# Mutating a nanobody against a single-stranded DNA-binding protein

The target is a single-stranded DNA-binding protein from the Terrabacteria group. The site is a short helix and its neighboring strands and loops, a surface of mixed polar and hydrophobic character.

Target sequence: MLNRVVLIGRLTRDPELRYTPNGIAVASFTLAVNRPWLNQQGEREADFIPIVVWRKQAENCANYINKGSLVAVDGRMQVRTYETKEGQRRWVTEVVADSVRFLERRESSEPAQDFGAVGSEVEFSEEDLPF

Starting nanobody (VHH): QVQLQESGGGLVQAGGSLRLSCAASGITGRMGKMAWYRQTPGKQRERIAIINAGGNANYVDSVKGRFTISRDDAKNTMYLQMNSLIPEDTAVYYCNLYHVSGGRAQDFWGRGTQVTVSS

Predicted structure:
Amino acid sequence: MLNRVVLIGRLTRDPELRYTPNGIAVASFTLAVNRPWLNQQGEREADFIPIVVWRKQAENCANYINKGSLVAVDGRMQVRTYETKEGQRRWVTEVVADSVRFLERRESSEPAQDFGAVGSEVEFSEEDLPF
Amino acid sequence: QVQLQESGGGLVQAGGSLRLSCAASGITGRMGKMAWYRQTPGKQRERIAIINAGGNANYVDSVKGRFTISRDDAKNTMYLQMNSLIPEDTAVYYCNLYHVSGGRAQDFWGRGTQVTVSS
């Protein structure tokens, strides 16, 4: 059955890495994905999408991405349920990543750049995507 | 085993610059994330800059534009270039290596180096 989600966005904070009782790595993070339009105040809003990554890729995320990193996620939408302490059922929608690609431009740690703003996320163009 | 050694701290007048270094020894394989933290007496340690294994860096607002983190993986060394220093930057600066492999997450810390910015 068809279930596919493809996203490009920036992490809102460092990935959280944990291990299941069976020793399987899982990482979670939230992507800020900009909407393609501006709101009535001329501002660009974002959607905040929960991402779950498993096994080796989870460990790679913990090593290679942090708050502000630009990544591409290719995965599947999953809805899971749980019960609160009060016995109420709750629903969580998340993207389970099949792949996470780190979309790094050239290092932005250069001081004295005559136009550090030129390297802002606004410069990100489709020709620069590594996939 | 893995050990981290900071250097380059000291006393400097406001408006001046310092370059901190953090040399890692005992590393097998490639280094993971590296970060600089600082701590003033009576406050919690604060992460001010981080650089991931791929070389992407992030900063807290109070140092953005003034501090630059970098890494030289061939020398297993991380740097913090600190420009336009102000007295509020006075702190003990710690380097941190965060590495995940083989089902383990490990943090390593240096002993710290004092930076004092006089007005």
């Amino acid at each position: 059955m068809l279930n596919r989600v493809v996203l490009i966005g920036r992490l809102t904070r460092d990935p959280e890495l944990r291990y299941t009782p069976n020793g399987i790595a899982v990482a979670s993070f939230t992507l800020a994905v900009n909407r393609p339009w501006l709101n009535q105040q001329g501002e660009r809003e974002a959607d905040f999408i929960p991402i779950v990554v498993w096994r080796k890729q989870a460990e790679n995320c913990a090593n290679y991405i942090n708050k502000g990193s630009l990544v591409a996620v290719d995965g599947r939408m999953q809805v899971r349920t749980y019960e609160t302490k009060e016995g109420q059922r709750r629903w969580v929608t998340e993207v389970v990543a099949d792949s996470v690609r780190f979309l790094e431009r050239r290092e932005s740690s250069e001081p004295a750049q005559d136009f550090g703003a030129v390297g802002s996320e606004v410069e990100f163009s489709e020709e620069d995507l590594p996939f | 085993q893995v050990q981290l050694q900071e250097s380059g701290g000291g006393l400097v007048q406001a408006g001046g610059s310092l370059r901190l270094s953090c040399a890692a020894s005992g590393i097998t394989g490639r280094m993971g994330k590296m970060a600089w933290y600082r701590q003033t007496p009576g406050k919690q340690r604060e992460r001010i800059a981080i650089i991931n294994a791929g070389g992407n860096a992030n900063y807290v607002d109070s140092v953005k534009g003034r501090f630059t983190i970098s890494r030289d993986d061939a020398k297993n060394t991380m740097y913090l270039q600190m420009n336009s220093l102000i007295p509020e930057d006075t702190a003990v600066y710690y380097c941190n290596l965060y590495h995940v492999s083989g089902g383990r997450a490990q943090d390593f810390w240096g002993r710290g180096t004092q930076v004092t910015v006089s007005s």

All structures and effects on binding described here are computed, and none has been checked by experiment. Numbering is sequential along each chain and follows no antibody scheme.

At the start, binder R30, K33, N52 and A53 gather around target residues A62 to I65, at the end of the helix. The binder's CDR3 reaches target L17, E59, A62 and N63, and its framework R47 forms a salt bridge with target D14. This design is the first incumbent, the running best against which a variant is compared.

## 1. N56I/Y98L/D107Y

Binder N56 in CDR2 rests against target E104. In CDR3, Y98 grazes target L17, A62 and N63, while D107 has no lasting contact.

The combination is predicted to be helpful and becomes the incumbent. In a shifted pose, I56 lies against target R105 and R106, L98 against target A62, and A105 against target L17. Binder K33 replaces N52 in hydrogen bonding to target N66, and some contact with target N63 is lost. Better aliphatic packing may explain the gain, though no mutation is isolated.

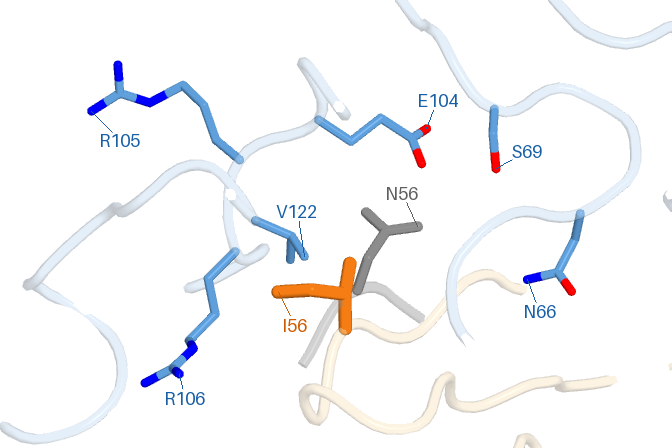
N56I near target E104, R105 and R106, with the old side chain gray, the new one orange and target residues blue. Dashes in these pictures mark polar contacts in a single prediction; the description keeps to bonds found in a majority of the models.

## 2. N52D/L98Y/G103I

Binder N52 in CDR2 leans on target Y64 and hydrogen bonds to its backbone. L98 contacts target A62, and G103 in CDR3 brushes target Y19.

This variant is predicted to be very harmful, and it has no reliable pose. Aspartate cannot donate a side-chain hydrogen bond as asparagine does, which is one possible cause among the three mutations.

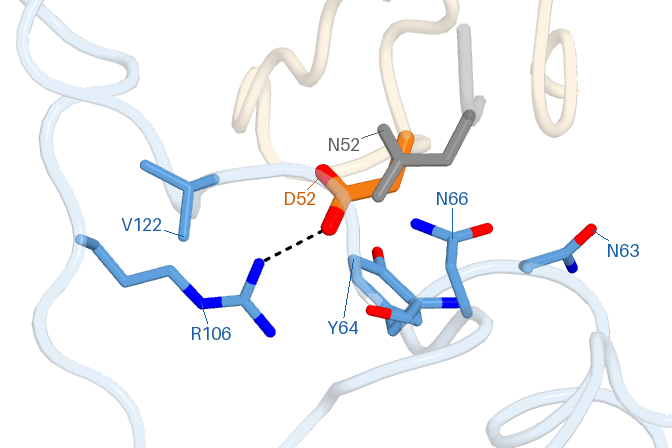
N52D beside target N63, Y64 and N66.

## 3. A53P

Binder A53 in CDR2 sits against target N63 and Y64 and shares a backbone-to-backbone hydrogen bond with that N63.

Proline here is predicted to be strongly harmful. The binder can no longer be placed with confidence. Proline lacks an amide hydrogen and restricts the backbone, so it may disturb how this loop meets the helix.

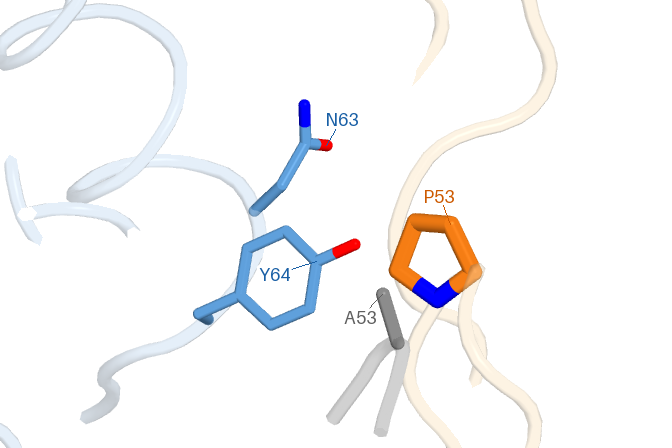
A53P next to target N63 and Y64.

## 4. A53P/G54S/A57T

The same proline replaces A53, the backbone partner of target N63, alongside two more CDR2 mutations. G54 only skims target Y64 and R106, and A57 skims target E107.

Together they are predicted to be harmless, with no clear gain, so the incumbent stays. The pose shifts: P53 and S54 both rest on target Y64, and binder K33 meets target N63. The backbone bond at position 53 is absent. Apparently G54S, A57T or both compensate for proline, perhaps through this altered packing.

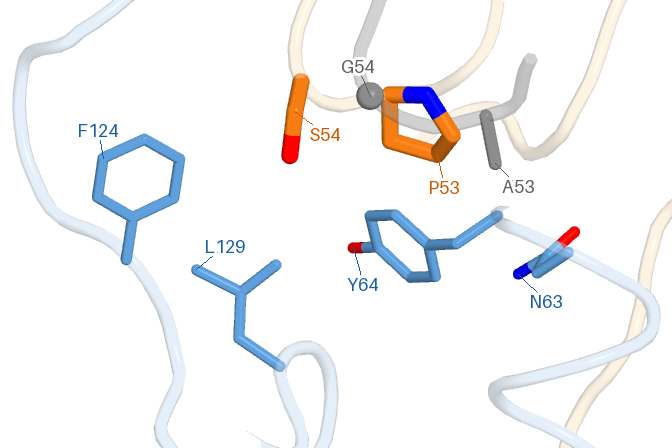
A53P and G54S with target N63, Y64, F124 and L129.

## 5. I50F/A53L/G103T

Binder I50 in CDR2 contacts target N66, A53 fits against target N63 and Y64, and G103 lightly touches target Y19.

The set is predicted to be severely harmful, leaving no dependable pose. All three side chains grow, and crowding against the helix end at position 50 or 53 is a plausible cause.

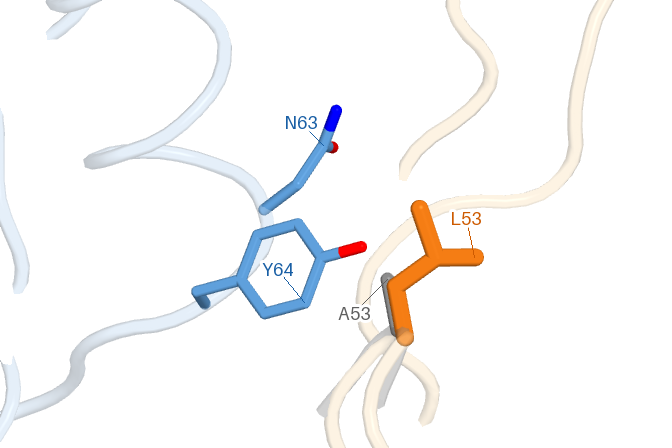
A53L, laid onto the incumbent's pose, beside target N63 and Y64.

## 6. K33Y/I56W/V100K

Binder K33 in CDR1 hydrogen bonds to target N66 and to the backbone of target A62 and I65. I56 lies on target R105 and R106, and V100 in CDR3 on target L17 and E59.

Replacing all three is predicted to be very harmful. No convincing complex emerges. Lysine's amine suits the exposed carbonyls at a helix end, and tyrosine probably cannot reproduce that fit, although the other mutations may contribute.

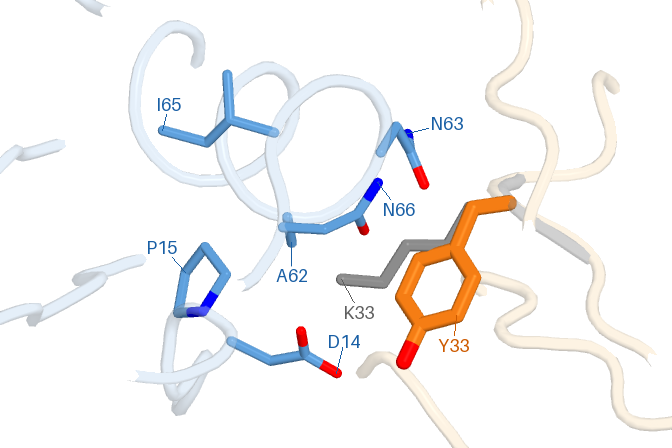
K33Y, overlaid on the incumbent's pose, among target A62, N63, I65 and N66.

## 7. G32I

Binder G32 in CDR1 makes only glancing contact with target N63.

This single mutation is predicted to be highly harmful, and the pose becomes uncertain. Lost contact hardly explains it. More likely, a branched side chain lacks room or distorts the backbone that positions neighboring K33.

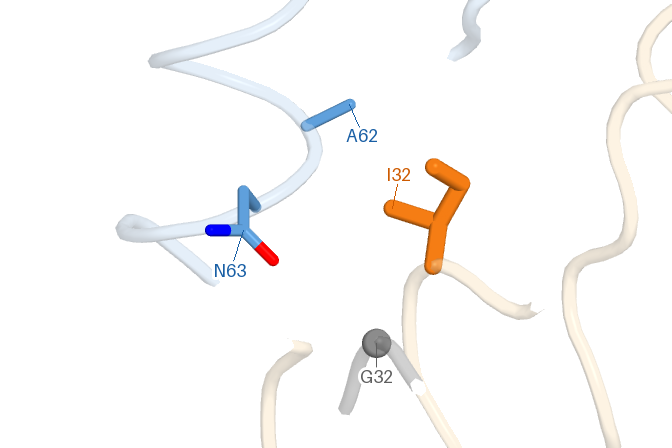
G32I near target A62 and N63.

## 8. K33R/N52H/L98I

Binder K33 hydrogen bonds to target A62, I65 and N66, and N52 to the backbone of target Y64. L98 rests on target A62.

The variant is predicted to be very harmful, with no trustworthy pose. Charge is kept at position 33 and hydrophobicity at 98, which suggests that exact side-chain shape matters at one or more of the three positions.

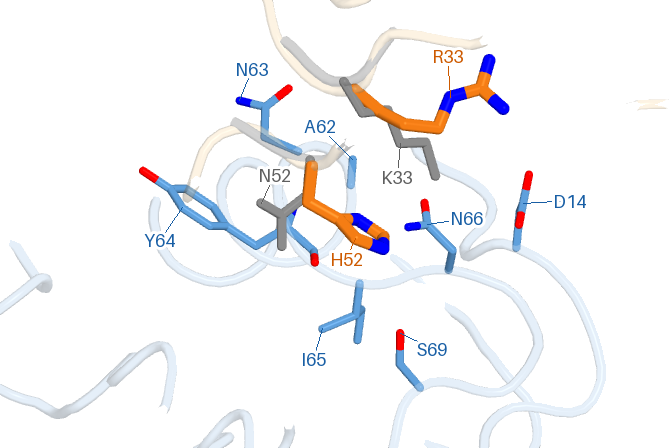
K33R and N52H, laid onto the incumbent's pose, around target A62 to N66.

## 9. A53R/I56N/A105F

Binder A53 adjoins target N63 and Y64, I56 contacts target R105 and R106, and A105 in CDR3 touches target L17.

These mutations are predicted to be strongly harmful, and the binder finds no clear placement. Arginine may be too large for position 53, while restoring N56 may give up nonpolar packing. The effect of A105F cannot be separated out.

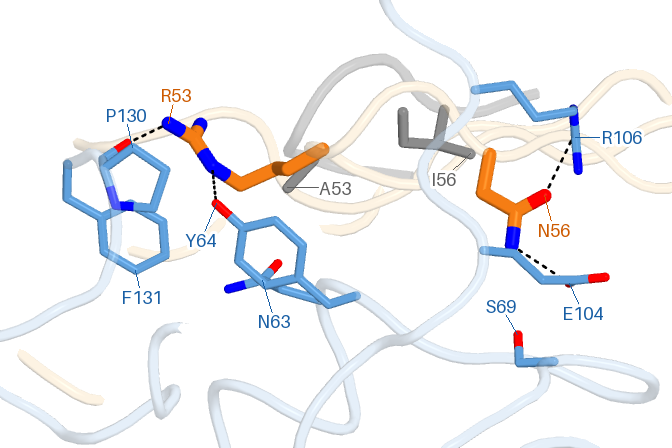
A53R and I56N with target N63, Y64, E104 and R106.

## 10. G55N

Binder G55 in CDR2 has no persistent contact with the target.

Asparagine is predicted to be harmless, essentially neutral, and is not carried forward. The pose shifts, and the N55 backbone hydrogen bonds to target R106. An exposed bond of this kind may do little more than replace one to water.

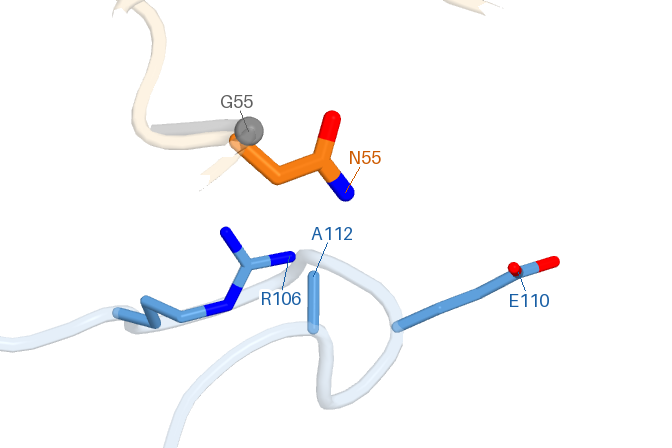
G55N near target R106, E110 and A112.

## 11. G55N/Y59F/A105W

Neither G55 nor Y59 in the binder's CDR2 holds a steady contact, while A105 rests on target L17.

This trio is predicted to be helpful and gives the new incumbent. W105 spreads over target L17, E59 and N63, and its backbone hydrogen bonds to target Y19. As the pose shifts, binder K33 and L98 gain contact with target N63, and V100 leaves target E59. N55 and F59 merely graze the target. The broad indole ring bridging strand and helix is the likeliest contributor, though it is not tested alone.

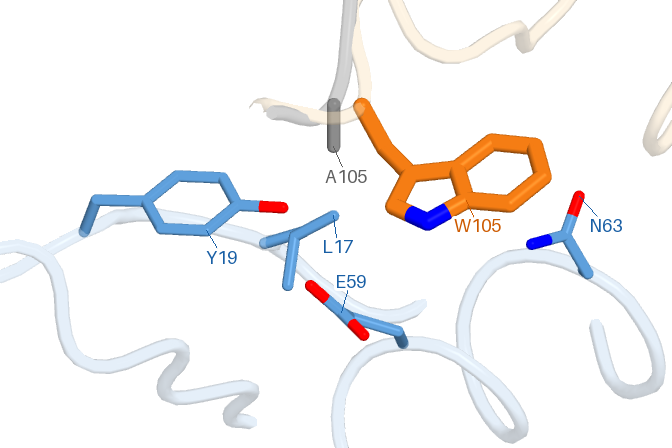
A105W with target L17, Y19, E59 and N63, the previous binder laid onto the new pose.

## 12. G54I/N58D/R104Y

In the binder's CDR2, G54 brushes target Y64 and E126, and N58 brushes target N66 and E107. R104 in CDR3 lies against target Y19.

The result is predicted to be very harmful. In the shifted pose, I54 meets target Y64, Y104 covers target Y19 and G23, and K33 bonds to the backbone of target I65. However, A53 loses both its backbone bond and its packing with target N63. Bulk at position 54 may lever CDR2 off the helix.

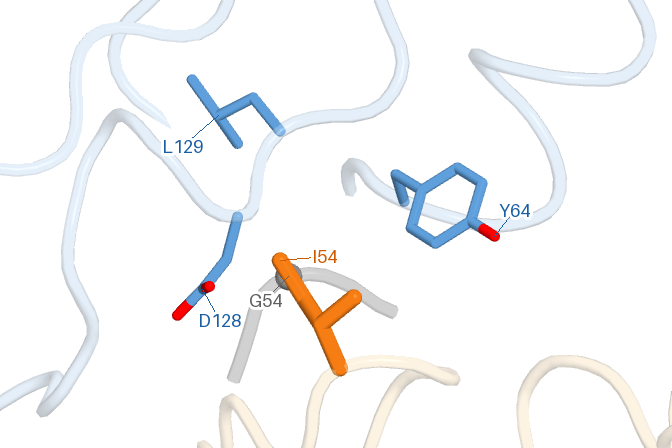
G54I beside target Y64, D128 and L129.

## 13. A57Y/F59H/L98F

Binder A57 and F59 make faint contact with target E107, and L98 sits on target A62 and N63.

This combination is predicted to be markedly harmful. F98 keeps those contacts and adds target L17, while Y57 and H59 hold none. The pose shifts, separating binder I50 from target N66 and A53 from target N63. The larger ring may act as a wedge, adding local contact at the expense of CDR2.

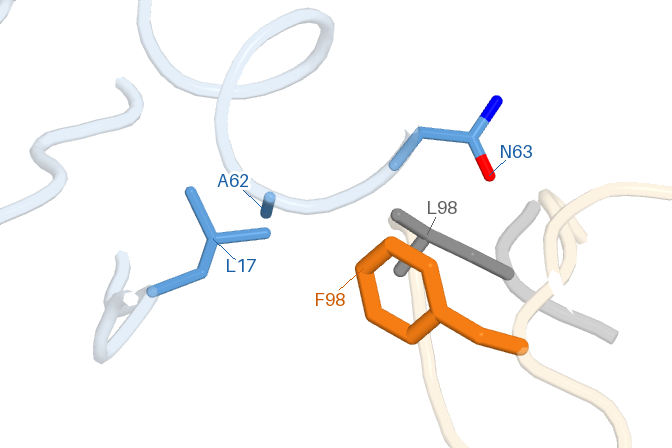
L98F facing target L17, A62 and N63.

## 14. I50L/R104Y/Y107L

Binder I50 contacts target N66, R104 leans on target Y19, and Y107 just reaches target A62.

The variant is predicted to be severely harmful and yields no reliable pose. R104Y also appears in variant 12, hinting that arginine suits the ring of target Y19, but both variants carry other mutations that could be responsible.

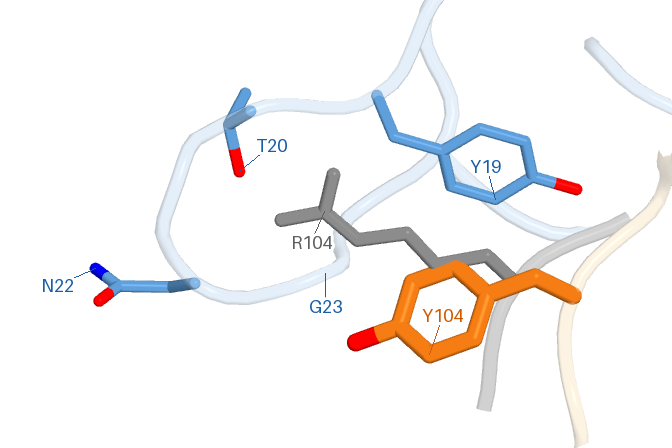
R104Y near target Y19, T20, N22 and G23.

## 15. G54Y

Binder G54 lies at the edge of contact with target Y64 and E126.

On its own, tyrosine is predicted to be very harmful, leaving the placement unresolved. Serine is tolerated in variant 4, whereas isoleucine accompanies a large loss in variant 12, so this position probably has room only for small residues.

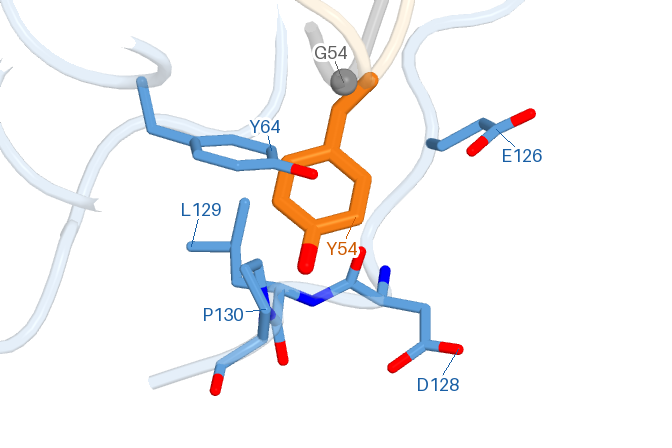
G54Y, overlaid on the incumbent's pose, near target Y64, E126 and L129.

## 16. K33W/N55W/I56S

Binder K33 hydrogen bonds to the backbone of target A62 and engages target N63 through packing and its own backbone. N55 skims target F124, and I56 rests on target F102 and R106.

These changes are predicted to be highly harmful. No settled pose results. Tryptophan at 33 removes the amine facing the helix end, and serine at 56 removes nonpolar surface, either of which could matter.

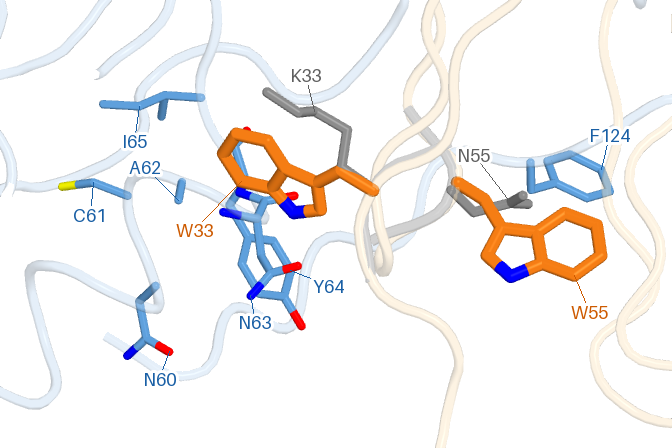
K33W and N55W, laid onto the incumbent's pose, with target A62, N63, Y64 and F124.

## 17. G32N/K33W/L98Q

Binder G32 grazes target N63, while K33 and L98 both engage target A62 and N63.

Mutating this cluster is predicted to be strongly harmful, and no credible pose remains. The loss agrees with the earlier variants at positions 32 and 33. A polar glutamine at 98 may also pack less well on target A62.

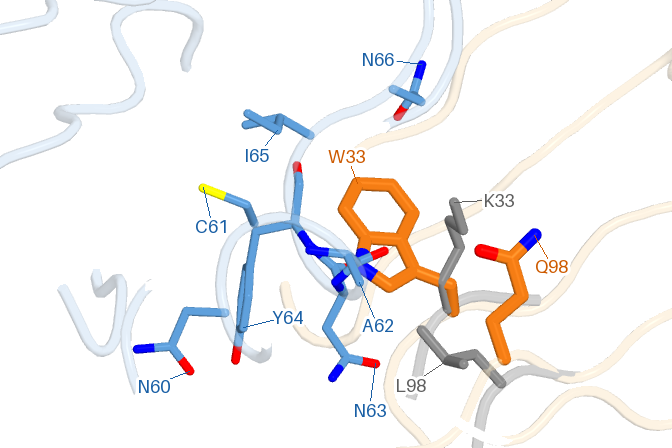
K33W and L98Q, overlaid on the incumbent's pose, around target A62, N63 and I65.

## 18. H99A

Binder H99 in CDR3, next to L98, has no stable contact with the target.

Trimming it to alanine is predicted to be helpful, and the variant becomes the incumbent. The pose shifts, but A99 makes no steady contact either, so the contacts do not explain the gain. An indirect effect on CDR3 shape is possible.

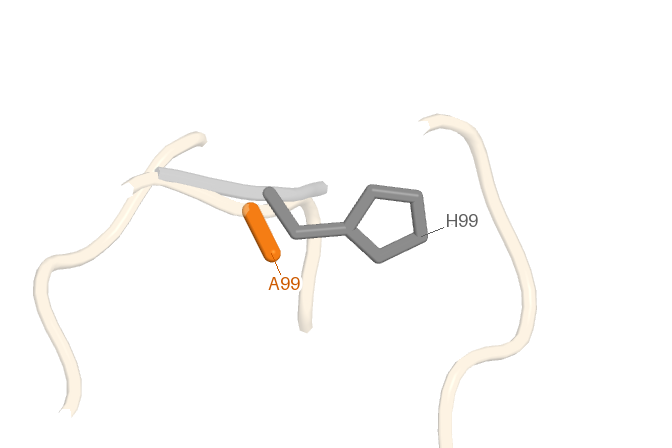
H99A, with no target residue close enough to be drawn.

## The final design and what the target favors

The best design is variant 18, which carries G55N/N56I/Y59F/Y98L/H99A/A105W/D107Y. It is predicted to be far better than the start, and its modeled interface is confident.

Final sequence: QVQLQESGGGLVQAGGSLRLSCAASGITGRMGKMAWYRQTPGKQRERIAIINAGNIANFVDSVKGRFTISRDDAKNTMYLQMNSLIPEDTAVYYCNLLAVSGGRWQYFWGRGTQVTVSS

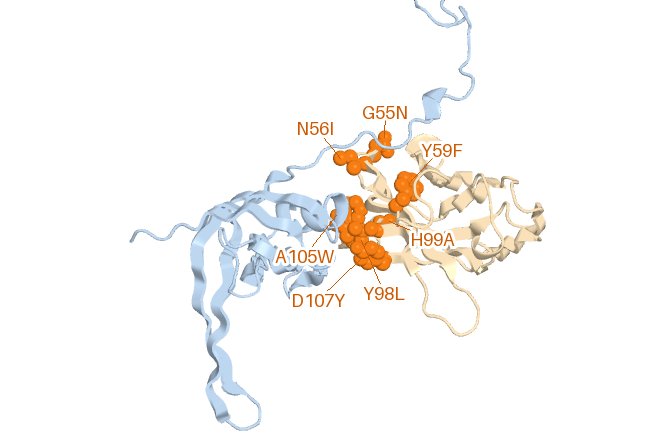
The final complex, with the target pale blue, the binder pale orange and side chains that differ from the start as orange spheres.

The predictions favor a precise polar fit at the end of the target helix. Binder K33 hydrogen bonds to target A62, N63 and N66, binder R30 and N52 to target Y64, and the A53 backbone to target N63. Binder R47 keeps its salt bridge with target D14. Small residues at binder positions 32, 53 and 54 appear to permit this close approach.

Around that core, the predictions favor hydrophobic packing: isoleucine at 56 against target R106, leucine at 98 on target A62 and N63, and tryptophan at 105 across target L17, E59 and N63, although each arrives with other mutations. They also favor alanine over histidine at 99 and, less certainly, keeping binder R104 on target Y19.

They argue against replacing binder K33 or N52, adding bulk at 32, 53 or 54, introducing proline at 53 alone, and probably placing an aromatic ring at 98. In these models, added local packing does not pay when it pulls CDR2 away from the helix.